Side-chain replacements in a minibinder against a RusA endodeoxyribonuclease

The target is a RusA family crossover junction endodeoxyribonuclease from the Bacillus cereus group.

Target sequence: MVRHFVVPGRAQAKQRPRLYRGVAYTPQATKDYEAKMRNEYVEAYENEDPLQGDLTVTVRVYFNKKNHGDLDNYVKTLDGLNKVAWVDDKQIKEIHAFLVIDKTVEERMEITISPLQ

Starting binder sequence: GKEELLQILQNGEIDVSINHAAEFAENDLEAYYEALDVLKEYIKTLDKDDLEDLALEIKQHYADVARMADDKLFLSVIETVYDMVMDEANQ

Computed backbone of the complex, before any changes:
Amino acid sequence: MVRHFVVPGRAQAKQRPRLYRGVAYTPQATKDYEAKMRNEYVEAYENEDPLQGDLTVTVRVYFNKKNHGDLDNYVKTLDGLNKVAWVDDKQIKEIHAFLVIDKTVEERMEITISPLQ
Amino acid sequence: GKEELLQILQNGEIDVSINHAAEFAENDLEAYYEALDVLKEYIKTLDKDDLEDLALEIKQHYADVARMADDKLFLSVIETVYDMVMDEANQ
């Protein structure tokens, strides 16, 4: 079964933990974007069980300006879907990621989840 | 020292550098002003895009720390560094 959903708005790259007086914390912007992604998936696939079996994930990140982060850090936001879209991150055997810059597009992230072929 | 702080900054760890500066502000004011001079010299090496990215990172760090604690000295150190970045970006 193939599942596809869109996270609207400018993507937030997954940030490294920051230090405050020796205590590591996750930046709020990272938490907010992972929650947004999770909410968009749940809205699209309400009442669906997490996917079973080996999976391929395709990620397209759209920007309408040239300044953007590193693609791999956008891919890491998929961590927010663990135990929601799939049972375990180990199910993901293949990731195809694309960064698209086009002045005419709405900034967004598109995610497609497919059985491994 | 000075070389250690520069290495931390060159690794992109502004949050760690601010921790060091805040400790100096509490314990050794002369060391604090030396740390600020190192930060200022590092900031001068950055282009405008890097300065904008750094300013955003510092602003987010301020907001996150303010949410976690009422640490007025620490927040004032963050503010000082933010102002240095913005002063350079506006030149």

All structures and effects on binding described here are computed predictions, not measurements.

What happens on changing the binder's glutamate 26 to lysine and aspartate 71 to glutamate? Predicted affinity falls sharply, and the starting design remains the incumbent, the best so far. Both original acids form salt bridges with target Arg21, and Asp71 also hydrogen-bonds to target Tyr20. The variant cannot be placed reliably, but lysine plausibly repels the arginine.

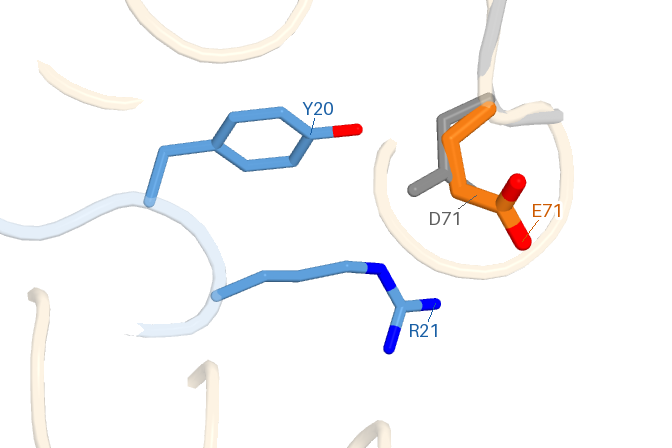
Aspartate 71 (gray) to glutamate (orange), overlaid on the incumbent's pose, with target Tyr20 and Arg21 in blue. Each close-up shows one of several predicted models, with close polar atoms joined by dashes; the text follows the consensus of the predictions, so the two can differ.

What about histidine 61 to lysine with phenylalanine 74 to arginine? The pair is predicted to be very damaging. Binder His61 hydrogen-bonds to target Tyr25, while Phe74 rests against target Tyr20 and Arg21. No dependable complex emerges; flexible cations may be poor substitutes for rings on this aromatic, basic surface.

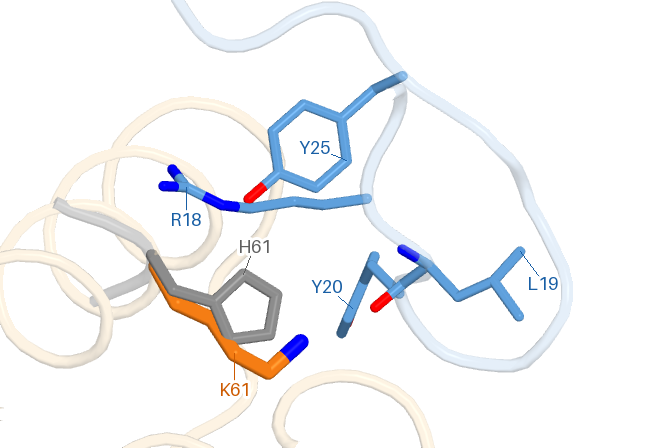
Histidine 61 to lysine, overlaid on the incumbent's pose near target Tyr20 and Tyr25.

How does the binder fare with glutamate 57 to arginine and methionine 68 to tyrosine? It is far inferior by the score. In the incumbent's fourth helix, Glu57 pairs with target Arg16, and Met68 lies against target Tyr20 and Tyr25. Charge reversal or a bulky ring could be responsible, though the new contacts are uncertain.

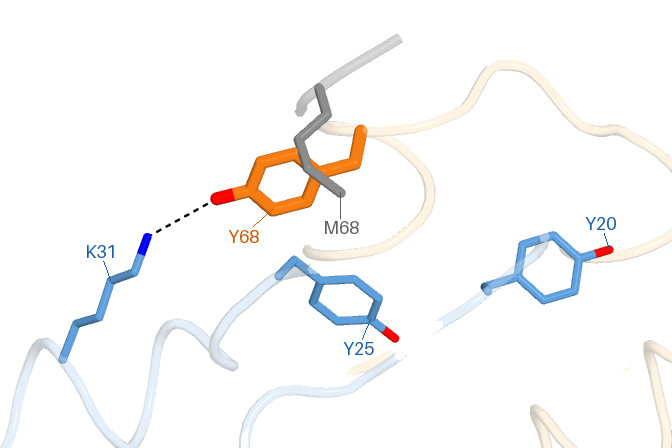
Methionine 68 to tyrosine, with target Tyr20, Tyr25 and Lys31.

What follows from aspartate 15 to glutamate and valine 65 to phenylalanine? Predicted affinity drops steeply. Binder Asp15, in the second helix, engages target Arg16, Arg18 and the Leu19 backbone, while Val65 touches target Tyr20. Both replacements are larger and may not fit, but there is no trustworthy pose to confirm this.

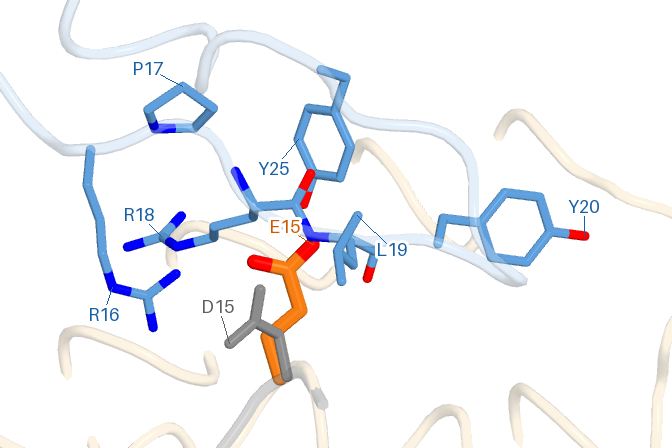
Aspartate 15 to glutamate, superimposed on the incumbent's pose beside target Arg16, Arg18 and Leu19.

And if aspartate 15 to glutamate comes with methionine 68 to arginine? This too is predicted to be severely damaging. The binding geometry is unresolved. The longer acid may miss the target's Leu19 backbone, and arginine puts a charge where methionine meets the target's tyrosines.

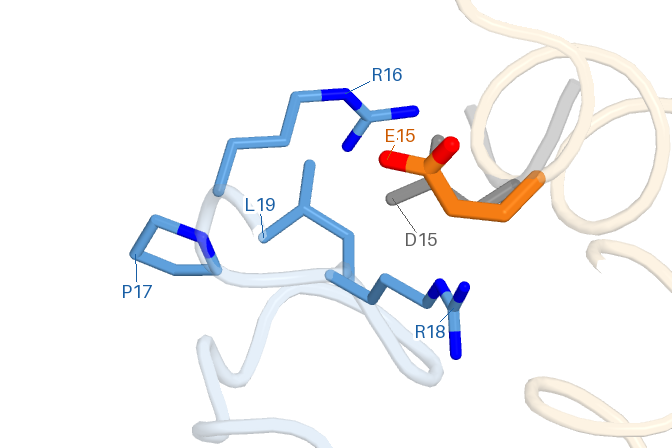
Aspartate 15 to glutamate, overlaid on the incumbent's pose along target Arg16 through Leu19.

What of aspartate 15 to glycine with methionine 68 to glutamine? By the score, the variant is greatly inferior. Glycine cannot keep the salt bridge to target Arg16, and glutamine offers target Tyr20 and Tyr25 a more polar partner. Either could explain why no convincing placement is found.

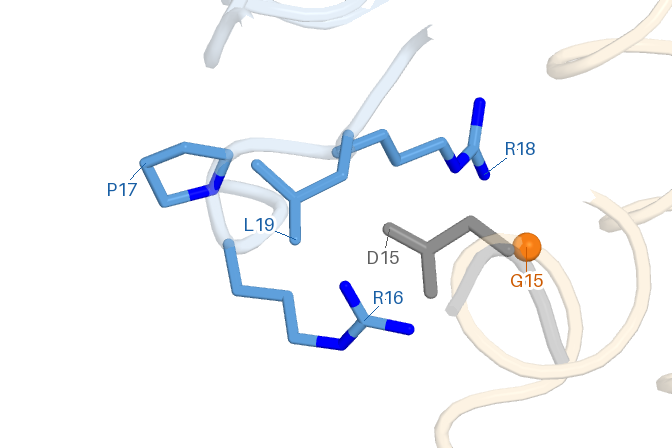
Aspartate 15 to glycine, set on the incumbent's pose near target Arg16, Arg18 and Leu19.

How do glycine 12 to tyrosine and asparagine 19 to methionine compare with the incumbent? Predicted affinity falls a long way. The backbone of binder Gly12, in a loop, hydrogen-bonds to target Arg16, and Asn19 bonds to the backbone of target Arg21. The new arrangement is uncertain, but tyrosine may strain the loop, and methionine lacks asparagine's amide.

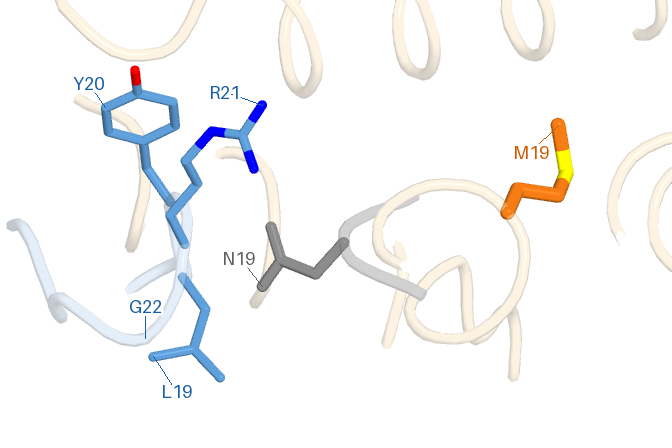
Asparagine 19 to methionine, overlaid on the incumbent's pose along target Leu19 through Gly22.

What comes of glutamate 26 to phenylalanine and aspartate 71 to lysine? They are predicted to be highly damaging. Binder Phe26 still touches target Arg21, but neither position now pairs with its charge, and Lys71 only grazes target Tyr20. The binder shifts, bringing its Glu13 to target Arg16 and Arg18 and taking its Asp15 off the target's Leu19 backbone.

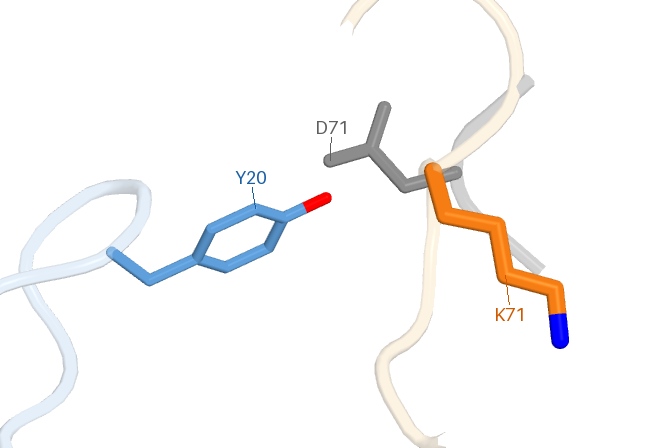
Aspartate 71 to lysine beside target Tyr20, with the incumbent laid onto the new pose.

What is the effect of asparagine 19 to leucine with glutamine 60 to arginine? The variant is inferior by the score. The leucine cannot keep the hydrogen bond to target Arg21's backbone. Binder Arg60 trades bonds to target Gln15 and Arg18 for a bond to Gln12 and contact with Ala29, and binder Glu57 loses its salt bridge to target Arg16.

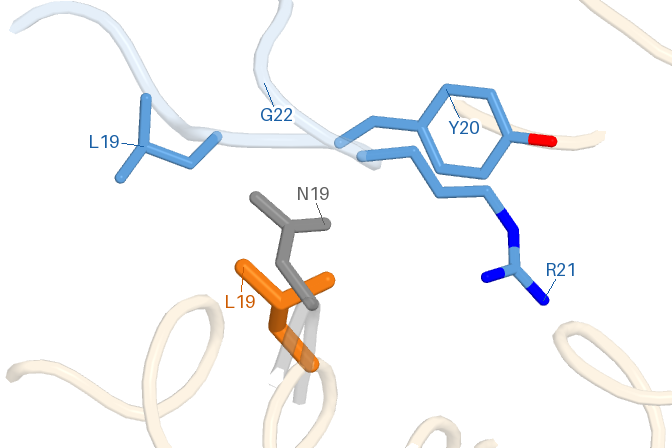
Asparagine 19 to leucine, with target Tyr20 and Arg21.

Where do aspartate 53 to leucine and aspartate 87 to glutamate lead? Predicted affinity rises, and this variant becomes the incumbent. Neither aspartate has a lasting target contact, but Leu53, in the fourth helix, settles against the target loop at Asn67 and His68. Nearby, binder Asp49 meets target Lys66 and Asn67, and Glu52 pairs with target Lys65. This added patch seems to outweigh losing the bridge from binder Glu57 to target Arg16. Glu87 stays off the interface.

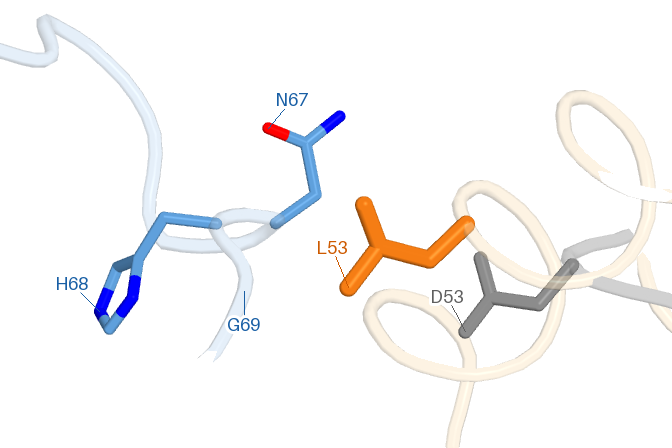
Aspartate 53 to leucine, with target Asn67, His68 and Gly69.

How about aspartate 15 to asparagine and glutamate 52 to aspartate? Together they are predicted to be very damaging. Neutral Asn15 still touches target Arg18 but loses the Arg16 salt bridge and Leu19 backbone bond. Binder Asp52 gives up target Lys65 and Asn67, presumably because it is too short.

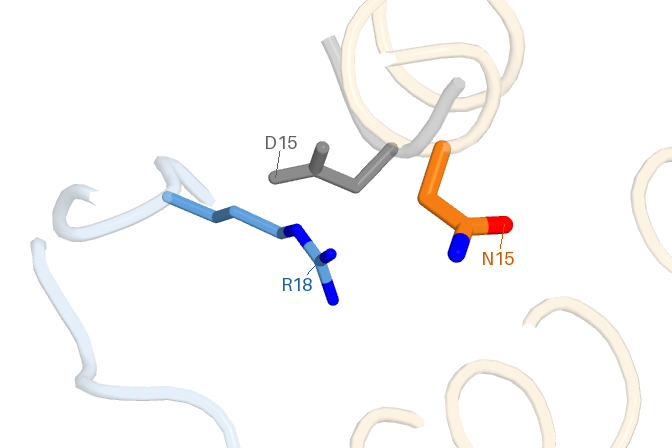
Aspartate 15 to asparagine near target Arg18, with the incumbent laid onto the new pose.

What do histidine 20 to lysine and glutamate 87 to aspartate do? They are predicted to be tolerated, with little change, and the incumbent stays. Neither binder position holds a target contact before or after, although Glu57 gains a backbone hydrogen bond to target Arg18. Since position 87 reverts here, Leu53 is the likelier source of the earlier gain.

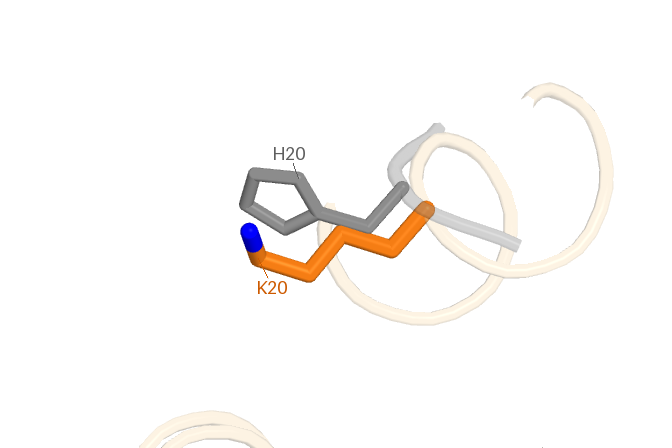
Histidine 20 to lysine, with no target residue near enough to draw.

What results from leucine 53 to methionine and phenylalanine 74 to leucine? Predicted affinity falls heavily. In a shifted pose, Met53 meets target Arg10 instead of Asn67 and His68, and Leu74 keeps target Tyr20 but loses Arg21. Binder Asp15 also loses its contacts. Hydrophobic character alone is apparently not enough at one or both sites.

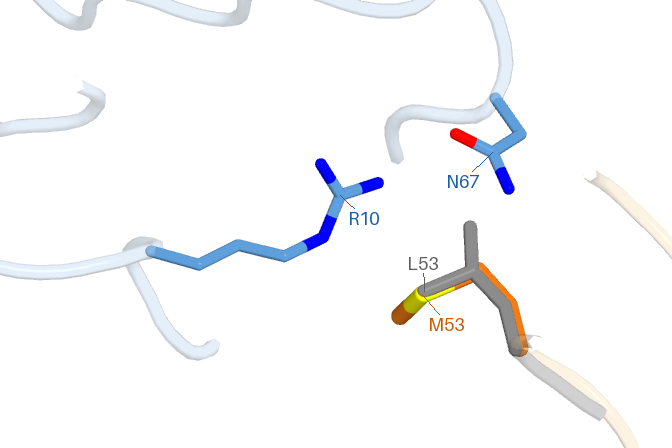
Leucine 53 to methionine near target Arg10 and Asn67, with the incumbent laid onto the new pose.

How does the design respond to alanine 22 to valine and leucine 39 to phenylalanine? The pair is predicted to be advantageous, and both are carried forward. Neither original residue has a persistent target contact. Binder Val22 only brushes target Arg21, Phe39 stays off the interface, and Asn19 loses its packing against target Leu19. The contacts do not explain the gain.

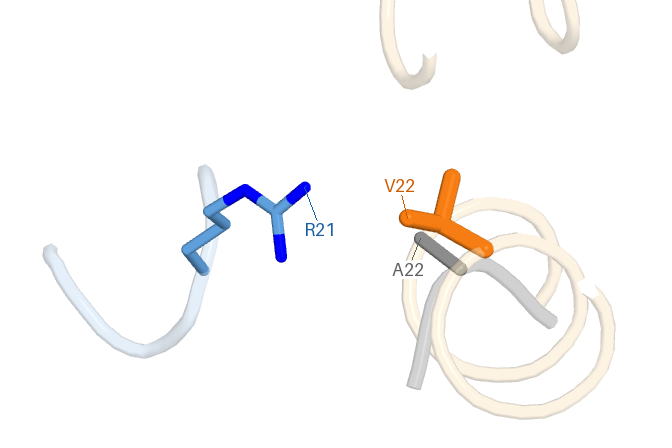
Alanine 22 to valine, with target Arg21.

What happens with glutamine 10 to glutamate and histidine 61 to tyrosine? The variant is superior by the score and becomes the incumbent. Binder Tyr61 still lies against target Tyr25, but its hydrogen bond moves from that residue to the target's Leu19 backbone, which binder Asn19 now bonds to as well. Glu10 makes no stable contact, so tyrosine's longer reach is a plausible cause, though it is not tested alone.

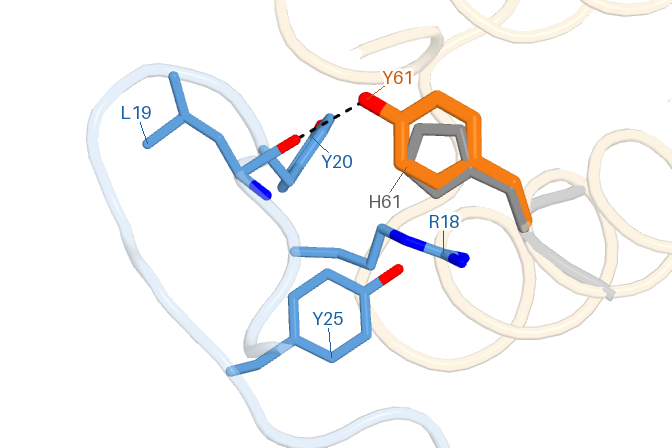
Histidine 61 to tyrosine, with target Leu19 and Tyr25.

What about leucine 53 to isoleucine with aspartate 71 to tryptophan? A large fall in predicted affinity follows. With no reliable pose, the cause is uncertain: tryptophan cannot form the salt bridge to target Arg21, and isoleucine's branching may fit target Asn67 and His68 less well.

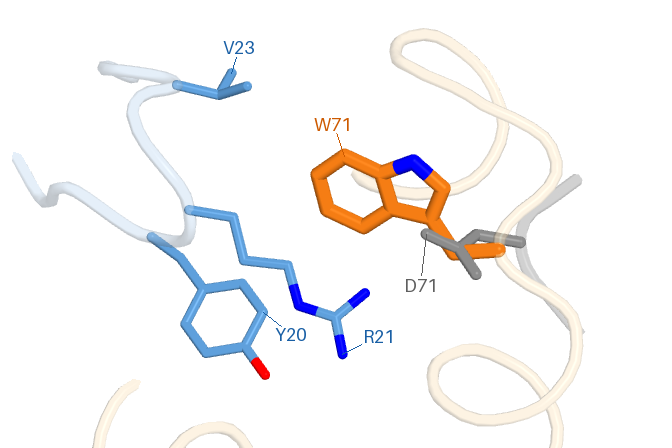
Aspartate 71 to tryptophan, with target Tyr20, Arg21 and Val23.

How do glutamate 26 to tryptophan and aspartate 64 to serine fare? The variant is far inferior by the score. Tryptophan removes a charge partner of target Arg21, and serine may be too short for Asp64's hydrogen bonds to target Tyr25 and the Gln28 backbone. The new contacts cannot be assigned with confidence.

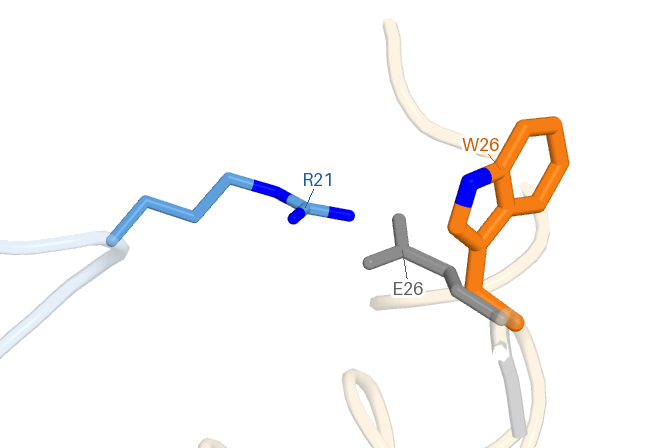
Glutamate 26 to tryptophan, overlaid on the incumbent's pose beside target Arg21.

The best design overall carries glutamine 10 to glutamate, alanine 22 to valine, leucine 39 to phenylalanine, aspartate 53 to leucine, histidine 61 to tyrosine and aspartate 87 to glutamate. It is far superior to the start by the score, and its interface is confidently predicted.

Final binder sequence: GKEELLQILENGEIDVSINHAVEFAENDLEAYYEALDVFKEYIKTLDKDDLELLALEIKQYYADVARMADDKLFLSVIETVYDMVMEEANQ

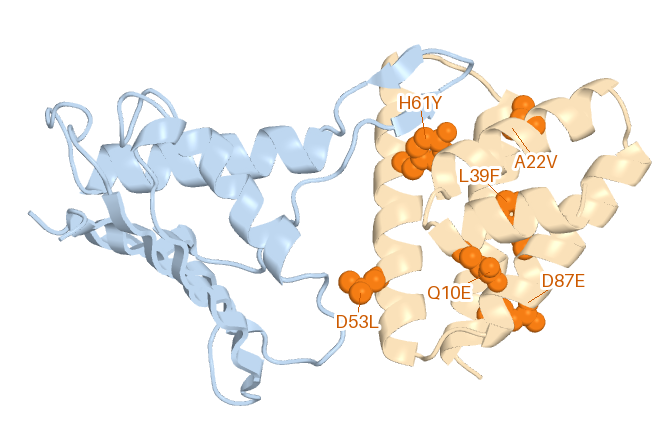
The final complex, with the target pale blue, the binder pale orange and the replaced side chains as orange spheres.

What does this target want from a binder? The predictions favor acids facing its basic residues: binder Asp15 at target Arg16, Glu26 and Asp71 at target Arg21, Glu57 at target Arg18, and Glu52 at target Lys65. They favor covering target Tyr20 and Tyr25 with the binder's aromatic and nonpolar Tyr61, Val65, Met68 and Phe74, while its Asp15, Asn19, Tyr61 and Asp64 hydrogen-bond to the target backbone. Leucine at binder position 53 extends the interface to target Asn67 and His68.

The predictions disfavor variants that reverse, remove or resize the interface acids, put cations against the target's tyrosines, or make binder Asn19 nonpolar. Because replacements come in pairs, these broad patterns are better supported than the verdict on any single side chain.